# Substitutions in a minibinder against a phosphoribosyltransferase domain-containing protein

The starting design is a 77-residue, three-helix minibinder that rests mainly on a helical patch of its target, a phosphoribosyltransferase domain-containing protein from Betaproteobacteria. All structures and binding outcomes here are computed predictions, not experimental measurements.

Target sequence, possibly one domain of the protein: MHEAPPLDRTVAALDYGFPWDGLLQHFKYHQGLQLRESLLERLNVALSAAEVVEPDWLLPVPLSAERLRERGYNQSYELARALARRRGLRCDPHLLLRVRHNERQAGLKLQARTANVRGVFAVEPLRAQRLRGTSVALLDDVMTSGATLYELARVLLQAGVMSVQAWVIARTPEPGQE

Starting design: NNLTPEESDKMVDKILEEVRKAAEKYIHAPERKRRQFLTFLEVLISAARLGYKKNPTPQNRRLLLGLIGYYRYVASR

On binder helix 1, Met11, Val12, Lys14 and Ile15 together cover target His26, Phe27, Tyr29 and His30, while binder Glu18 and Val19 meet target Leu23. Helix 2 runs from Gln36, hydrogen-bonded to the backbone of target Asp15, through the nonpolar Phe40, Val43, Leu44 and Ala47, to Leu50 beside target Gln34. Helix 3 adds Asn60, which hydrogen-bonds to target His30 and Gln31, and Leu63 against target Phe27.

## 1. E18L

Predicted binding is essentially unchanged. Like the glutamate it replaces on helix 1, leucine lies against target Leu23, and it also reaches target His26. The extra contact brings no clear advantage, so the starting sequence remains the working design.

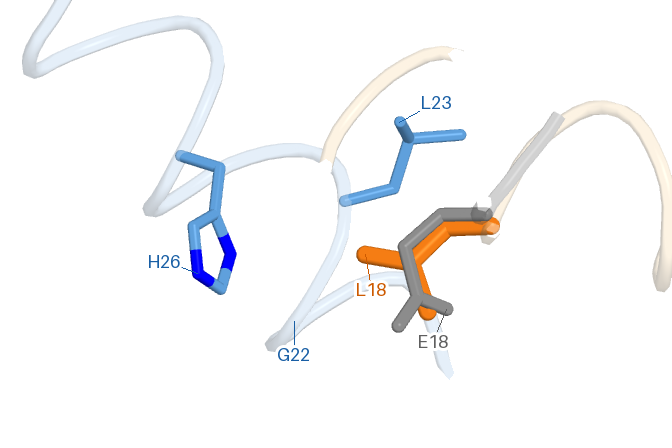
E18L beside target Leu23 and His26, with the old side chain in gray, the new one in orange and target residues in blue. Throughout, dashed lines are the polar contacts of just the one model drawn; the discussion ignores those that don't recur across predictions.

## 2. Q36R, F40Y, L44K, A48H

This candidate ranks far worse and cannot be placed reliably on the target. In the working design, helix 2 sets Phe40 against target Trp20, Leu23 and Leu24, and Leu44 against target Phe27. Bringing a hydroxyl and a charge into that nonpolar patch is plausibly costly, though any of the four substitutions could contribute.

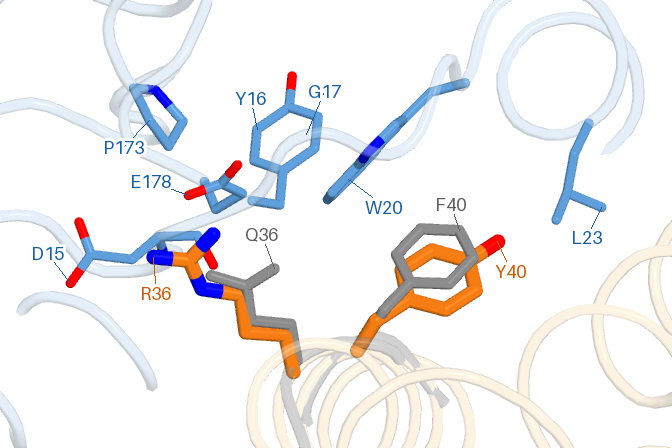
F40Y and Q36R, overlaid on the earlier design's pose, near target Asp15, Trp20 and Leu23.

## 3. V12L, A47L, L63W

Predicted binding is greatly reduced, and the binding position becomes uncertain. Each substitution enlarges a residue already in contact: binder Val12 meets target His30, binder Leu63 meets target Phe27, and binder Ala47 fits among target Phe27, Gln34 and Leu35. Crowding is a reasonable explanation.

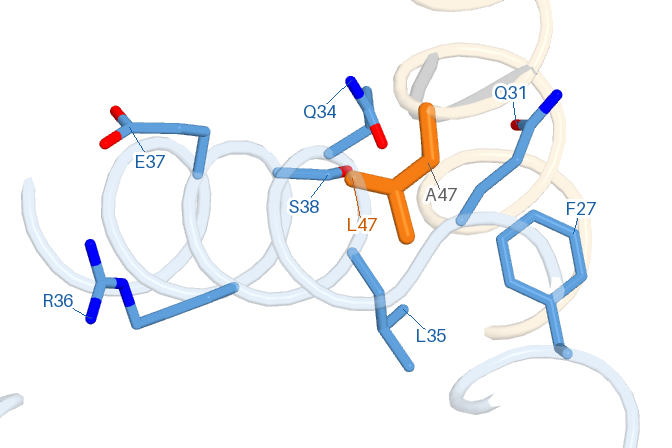
A47L, overlaid on the earlier design's pose, among target Phe27, Gln34 and Leu35.

## 4. I15L, L50K, G51S, K53R

The modelled interface deteriorates. Binder Leu15 keeps the isoleucine's contact with target Phe27 but loses target His26. On helix 2, Lys50 gains a salt bridge to target Glu41, Ser51 hydrogen-bonds to target Gln31 and Gln34, and Arg53 makes no lasting contact. Losses, including the hydrogen bond from binder Asn60 to target His30, may outweigh these gains.

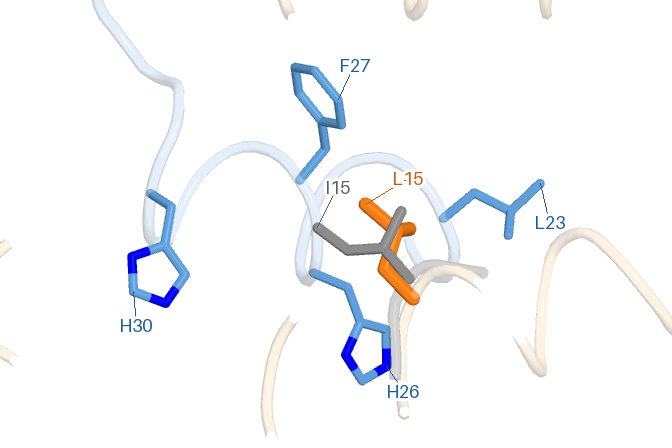
I15L with target Leu23, His26, Phe27 and His30.

## 5. L50K

On its own, L50K leaves predicted binding about the same. Lysine preserves the leucine's contact with target Gln34, adds Glu37 and pairs with Glu41. A positive charge suits this acidic stretch, but binder Gln36 loses its hydrogen bond to target Asp15, perhaps offsetting the benefit. The substitution is not kept.

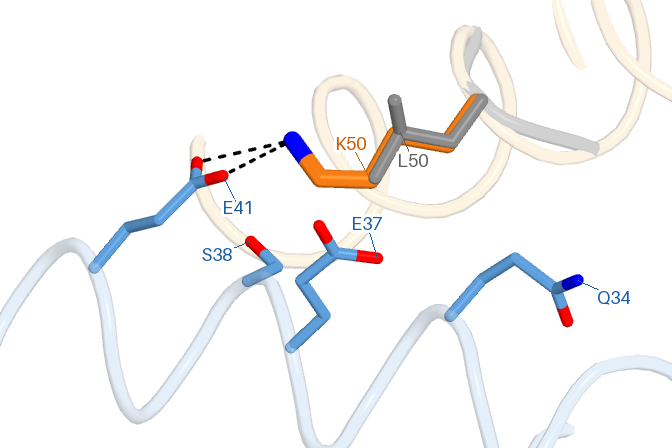
L50K with target Gln34, Glu37 and Glu41.

## 6. E18Y, Q36E, L50H, N60S

The candidate is predicted to bind far worse. Its placement is too uncertain to read contacts from. Binder Glu36 would bring a negative charge close to target Asp15, and the shorter Ser60 may not span target His30 and Gln31 as asparagine does. Neither effect is separable from those of the new rings at binder positions 18 and 50.

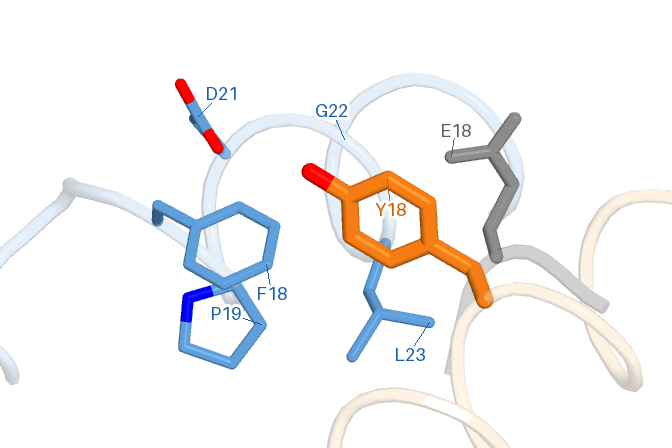
E18Y near target Pro19, Gly22 and Leu23.

## 7. V12L

Predicted binding is weaker, and no dependable arrangement of the complex emerges. Binder Val12 rests against target His30; leucine is longer and branches farther from the backbone, so it may fit there poorly. The drop is smaller than in candidate 3, suggesting that A47L, L63W or both add to that loss.

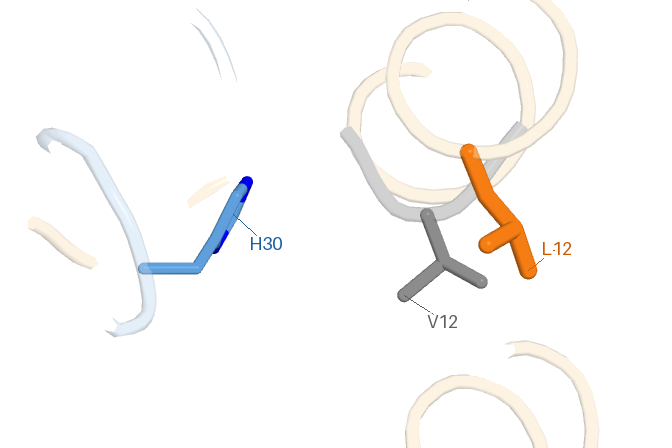
V12L next to target His30.

## 8. F40L

Predicted binding is improved. The phenylalanine on helix 2 touches target Trp20, Leu23 and Leu24, whereas leucine retains only Trp20. Binder Tyr26 also loses its contact with target Phe18, so the contacts do not explain the gain. A smaller nonpolar side chain may let the helix settle more comfortably. F40L enters the working design.

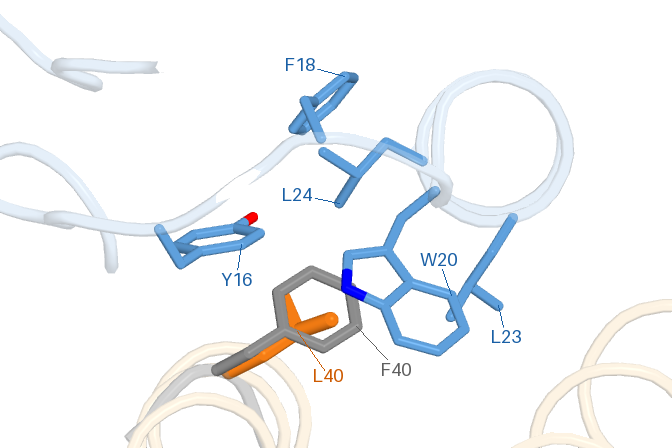
F40L among target Trp20, Leu23 and Leu24.

## 9. N1V, S8Y, I15W, L40M

The modelled interface deteriorates sharply, leaving the binder without a well-defined position. In the working design, Ile15 is surrounded by target Leu23, His26, Phe27 and His30, a site probably too tight for tryptophan. The candidate also gives up binder Leu40, so the cause cannot be assigned to one substitution.

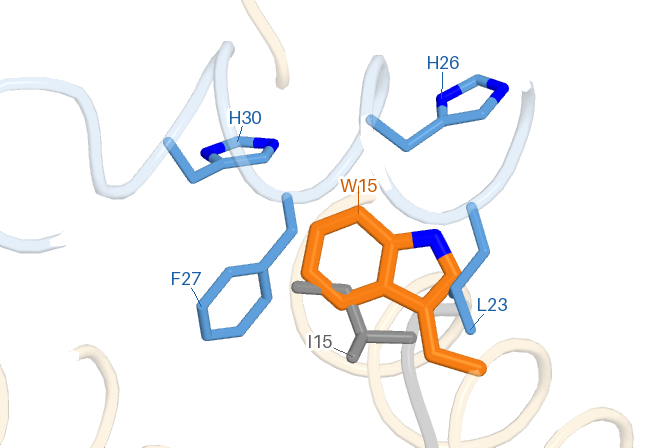
I15W with target Leu23, His26, Phe27 and His30.

## 10. A22Y, Q36V, L40M, V43K

Predicted binding is much weaker, with no trustworthy geometry. Binder Val43 sits against target Leu39 and Arg42, where lysine would face both a nonpolar surface and a like charge. Tyrosine at binder position 22 may crowd target Trp20, and valine at 36 has no side-chain group to hydrogen-bond with target Asp15.

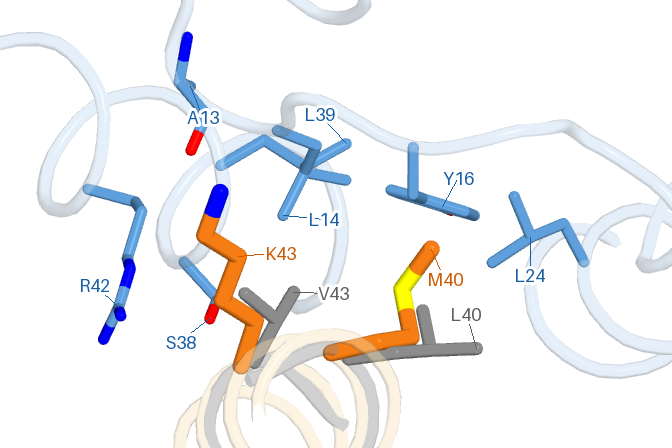
V43K and L40M, overlaid on the earlier design's pose, near target Leu24, Leu39 and Arg42.

## 11. M11Y, T39W, L40Y, N60Y

This set ranks far worse, and its new contacts cannot be resolved. Large aromatics replace binder residues spread across the interface, facing target His26, Arg42, Trp20 and Gln31, respectively. The combined bulk may keep the surfaces from closing, and the hydrogen-bonding amide of binder Asn60 is gone.

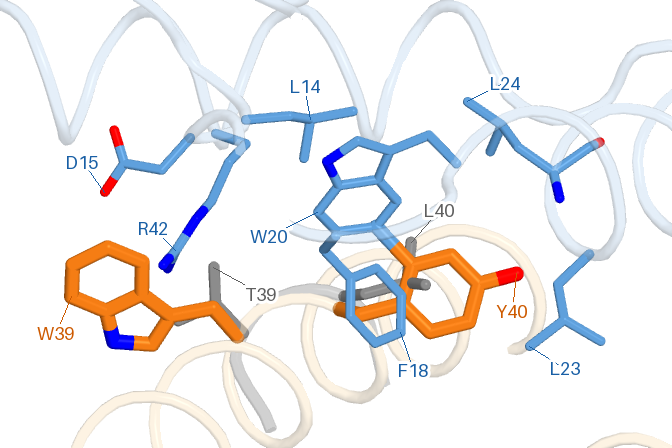
L40Y and T39W near target Leu14, Trp20 and Arg42.

## 12. S8Q, M11A, E18A, G51S

Predicted binding is reduced. Binder Ala11 retains target His30 but cannot reach His26 and Tyr29 as methionine does. Binder Ala18 only grazes target Leu23, whereas the working design's Glu18 hydrogen-bonds to that residue's backbone and to target His26. Binder Gln8 and Ser51 add contacts, apparently too little to compensate. As in candidate 4, G51S coincides with loss of the bond from binder Asn60 to target His30.

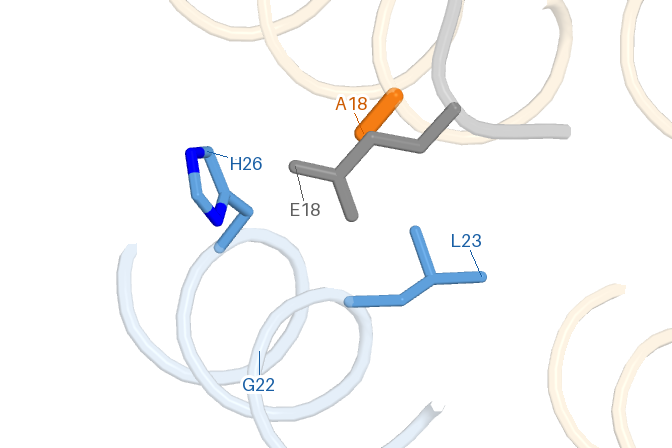
E18A with target Gly22, Leu23 and His26.

## 13. E18L, H28N, L50K

The modelled interface improves. Binder Leu18 trades the glutamate's hydrogen bonds for nonpolar contact with target Leu23 and His26. Binder Lys50 again pairs with target Glu41, binder Ser46 gains a hydrogen bond to target Ser38, and loop position 28 stays out of steady contact.

E18L and L50K are each neutral in the starting design, so the gain could reflect their combination, the Leu40 background or H28N. All three substitutions are carried forward.

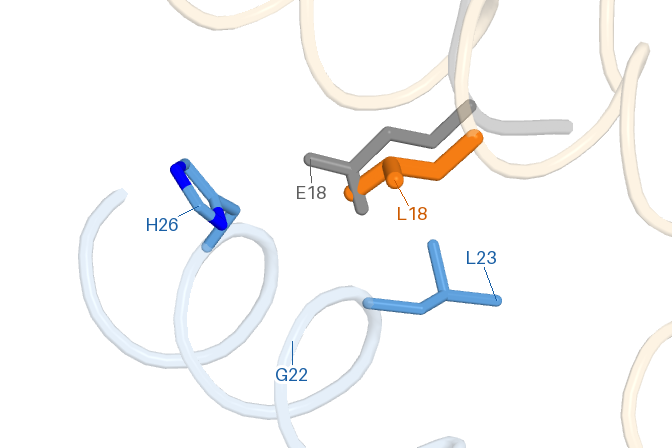
E18L alongside target Gly22, Leu23 and His26.

## 14. I27V, R34H, T39L, K54A

This candidate is predicted to bind better. The substituted residues' contacts offer no explanation: binder Val27, His34 and Ala54 have no lasting ones, and Leu39 only brushes target Leu14 and Arg42, where threonine rested on Arg42. Elsewhere, binder Ile15, Ala22 and Lys25 gain contact with target Leu23, Pro19 and Phe18, respectively, which suggests a small reseating of helix 1. All four substitutions join the working design.

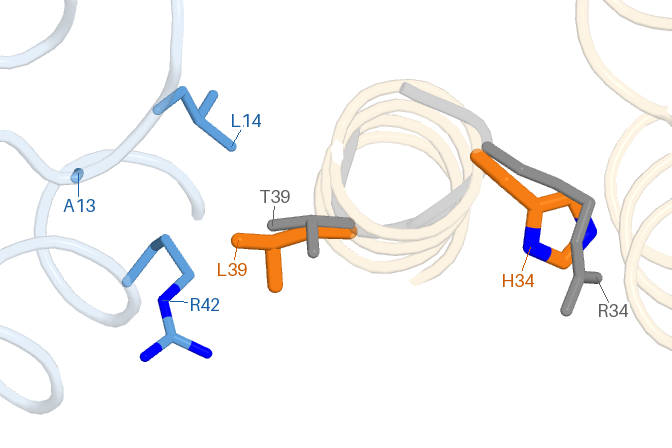
T39L and R34H with target Ala13, Leu14 and Arg42.

## 15. N60H

Predicted binding is effectively unchanged. Histidine on helix 3 makes only glancing contact with target His30 and Gln31, the asparagine's hydrogen-bond partners. A new bond from binder Ser8 to target His30 may compensate, or the original bonds may contribute little. The working design keeps Asn60.

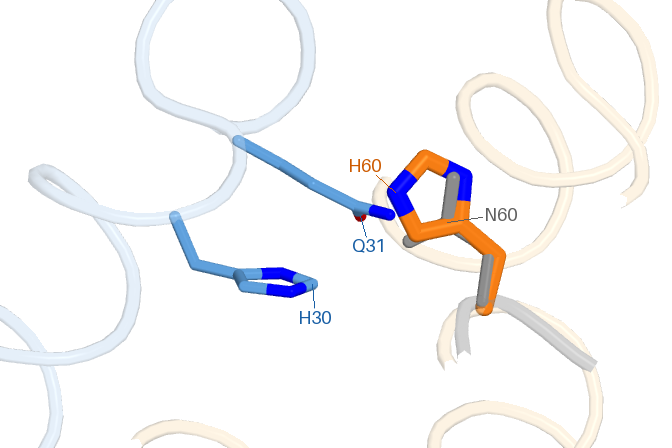
N60H beside target His30 and Gln31.

## 16. G51V

G51V ranks worse. Valine presses against target Gln31 and Gln34, which glycine scarcely reaches. Meanwhile, binder Leu3 and Met11 lose target Tyr29, and binder Asn60 loses its bond to target His30. Added bulk at this point on helix 2 may wedge neighboring parts of the interface apart.

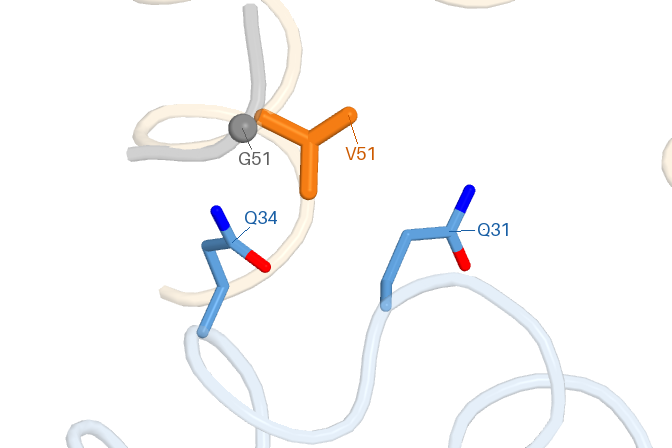
G51V beside target Gln31 and Gln34.

## 17. D13S, L39E, L40F, K50L

The result is weaker predicted binding. Binder Glu39 forms a salt bridge with target Arg42, but K50L removes the one with target Glu41. Binder Phe40 contacts target Leu23 and Leu24 instead of Pro19 and Trp20, and helix 1 loses contacts with target Phe18 and Pro19. Binder position 13 remains uninvolved. Candidate 8 makes the return of phenylalanine a likely contributor, although it is not isolated here.

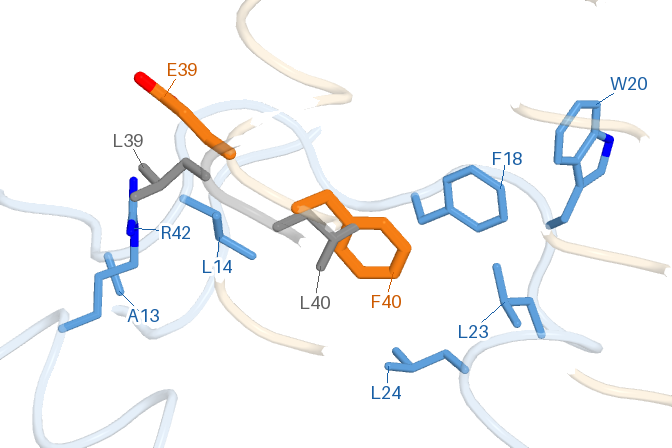
L40F and L39E with target Trp20, Leu23, Leu24 and Arg42.

## 18. R32M, L39F, L40M

Predicted binding is sharply reduced. Binder Phe39 and Met40 both lean on target Leu14, and the methionine also reaches target Leu24 while losing Pro19. However, R32M removes a salt bridge to target Asp15 and a contact with target Gln177, and binder Gln36 no longer rests against Asp15. The added nonpolar contact seems unable to replace this anchor, or may itself displace helix 2.

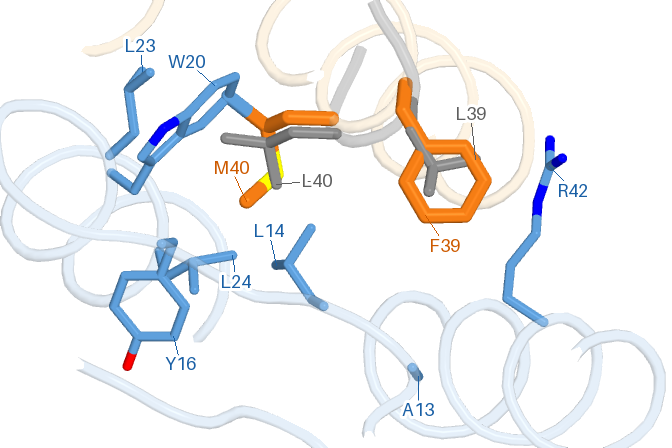
L40M and L39F with target Leu14, Trp20, Leu24 and Arg42.

## The final design

Candidate 14 is the best overall, carrying E18L, I27V, H28N, R34H, T39L, F40L, L50K and K54A. It ranks far better than the starting design, and its interface is predicted with confidence.

Final design: NNLTPEESDKMVDKILELVRKAAEKYVNAPERKHRQFLLLLEVLISAARKGYKANPTPQNRRLLLGLIGYYRYVASR

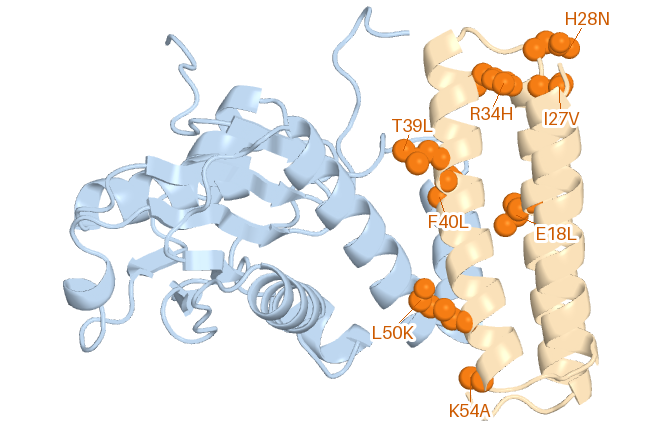
The final complex, with the target in pale blue, the binder in pale orange and side chains that differ from the start as orange spheres.

## What this target wants from a binder

The predictions favor modestly sized aliphatic side chains over the target's nonpolar stretch of Pro19, Trp20, Leu23 and Phe27. Binder Ile15, Leu18, Val19, Ala22, Leu40, Leu44, Ala47 and Leu63 cover it, flanked by Met11 and Val12 at target His30 and by Val43 at target Leu39. Single substitutions give the clearest preferences: leucine over phenylalanine at binder position 40, valine over leucine at 12, and glycine over valine at 51.

Around this core, the favored design has complementary polar groups: binder Arg32 and Gln36 for target Asp15, binder Ser46 for target Ser38, and binder Lys50 for target Glu41, although that salt bridge alone gives no predicted gain. Binder position 60 accepts asparagine or histidine beside target His30 and Gln31.

The predictions disfavor large aromatics at already fitted positions, lysine at binder 43 or 44, methionine at 40, and trimming 11 and 18 to alanine, though all these warnings come from combined substitutions. Extra contacts often accompany weaker predicted binding here, so the better choice is usually the side chain that fits its site while leaving the rest of the interface seated.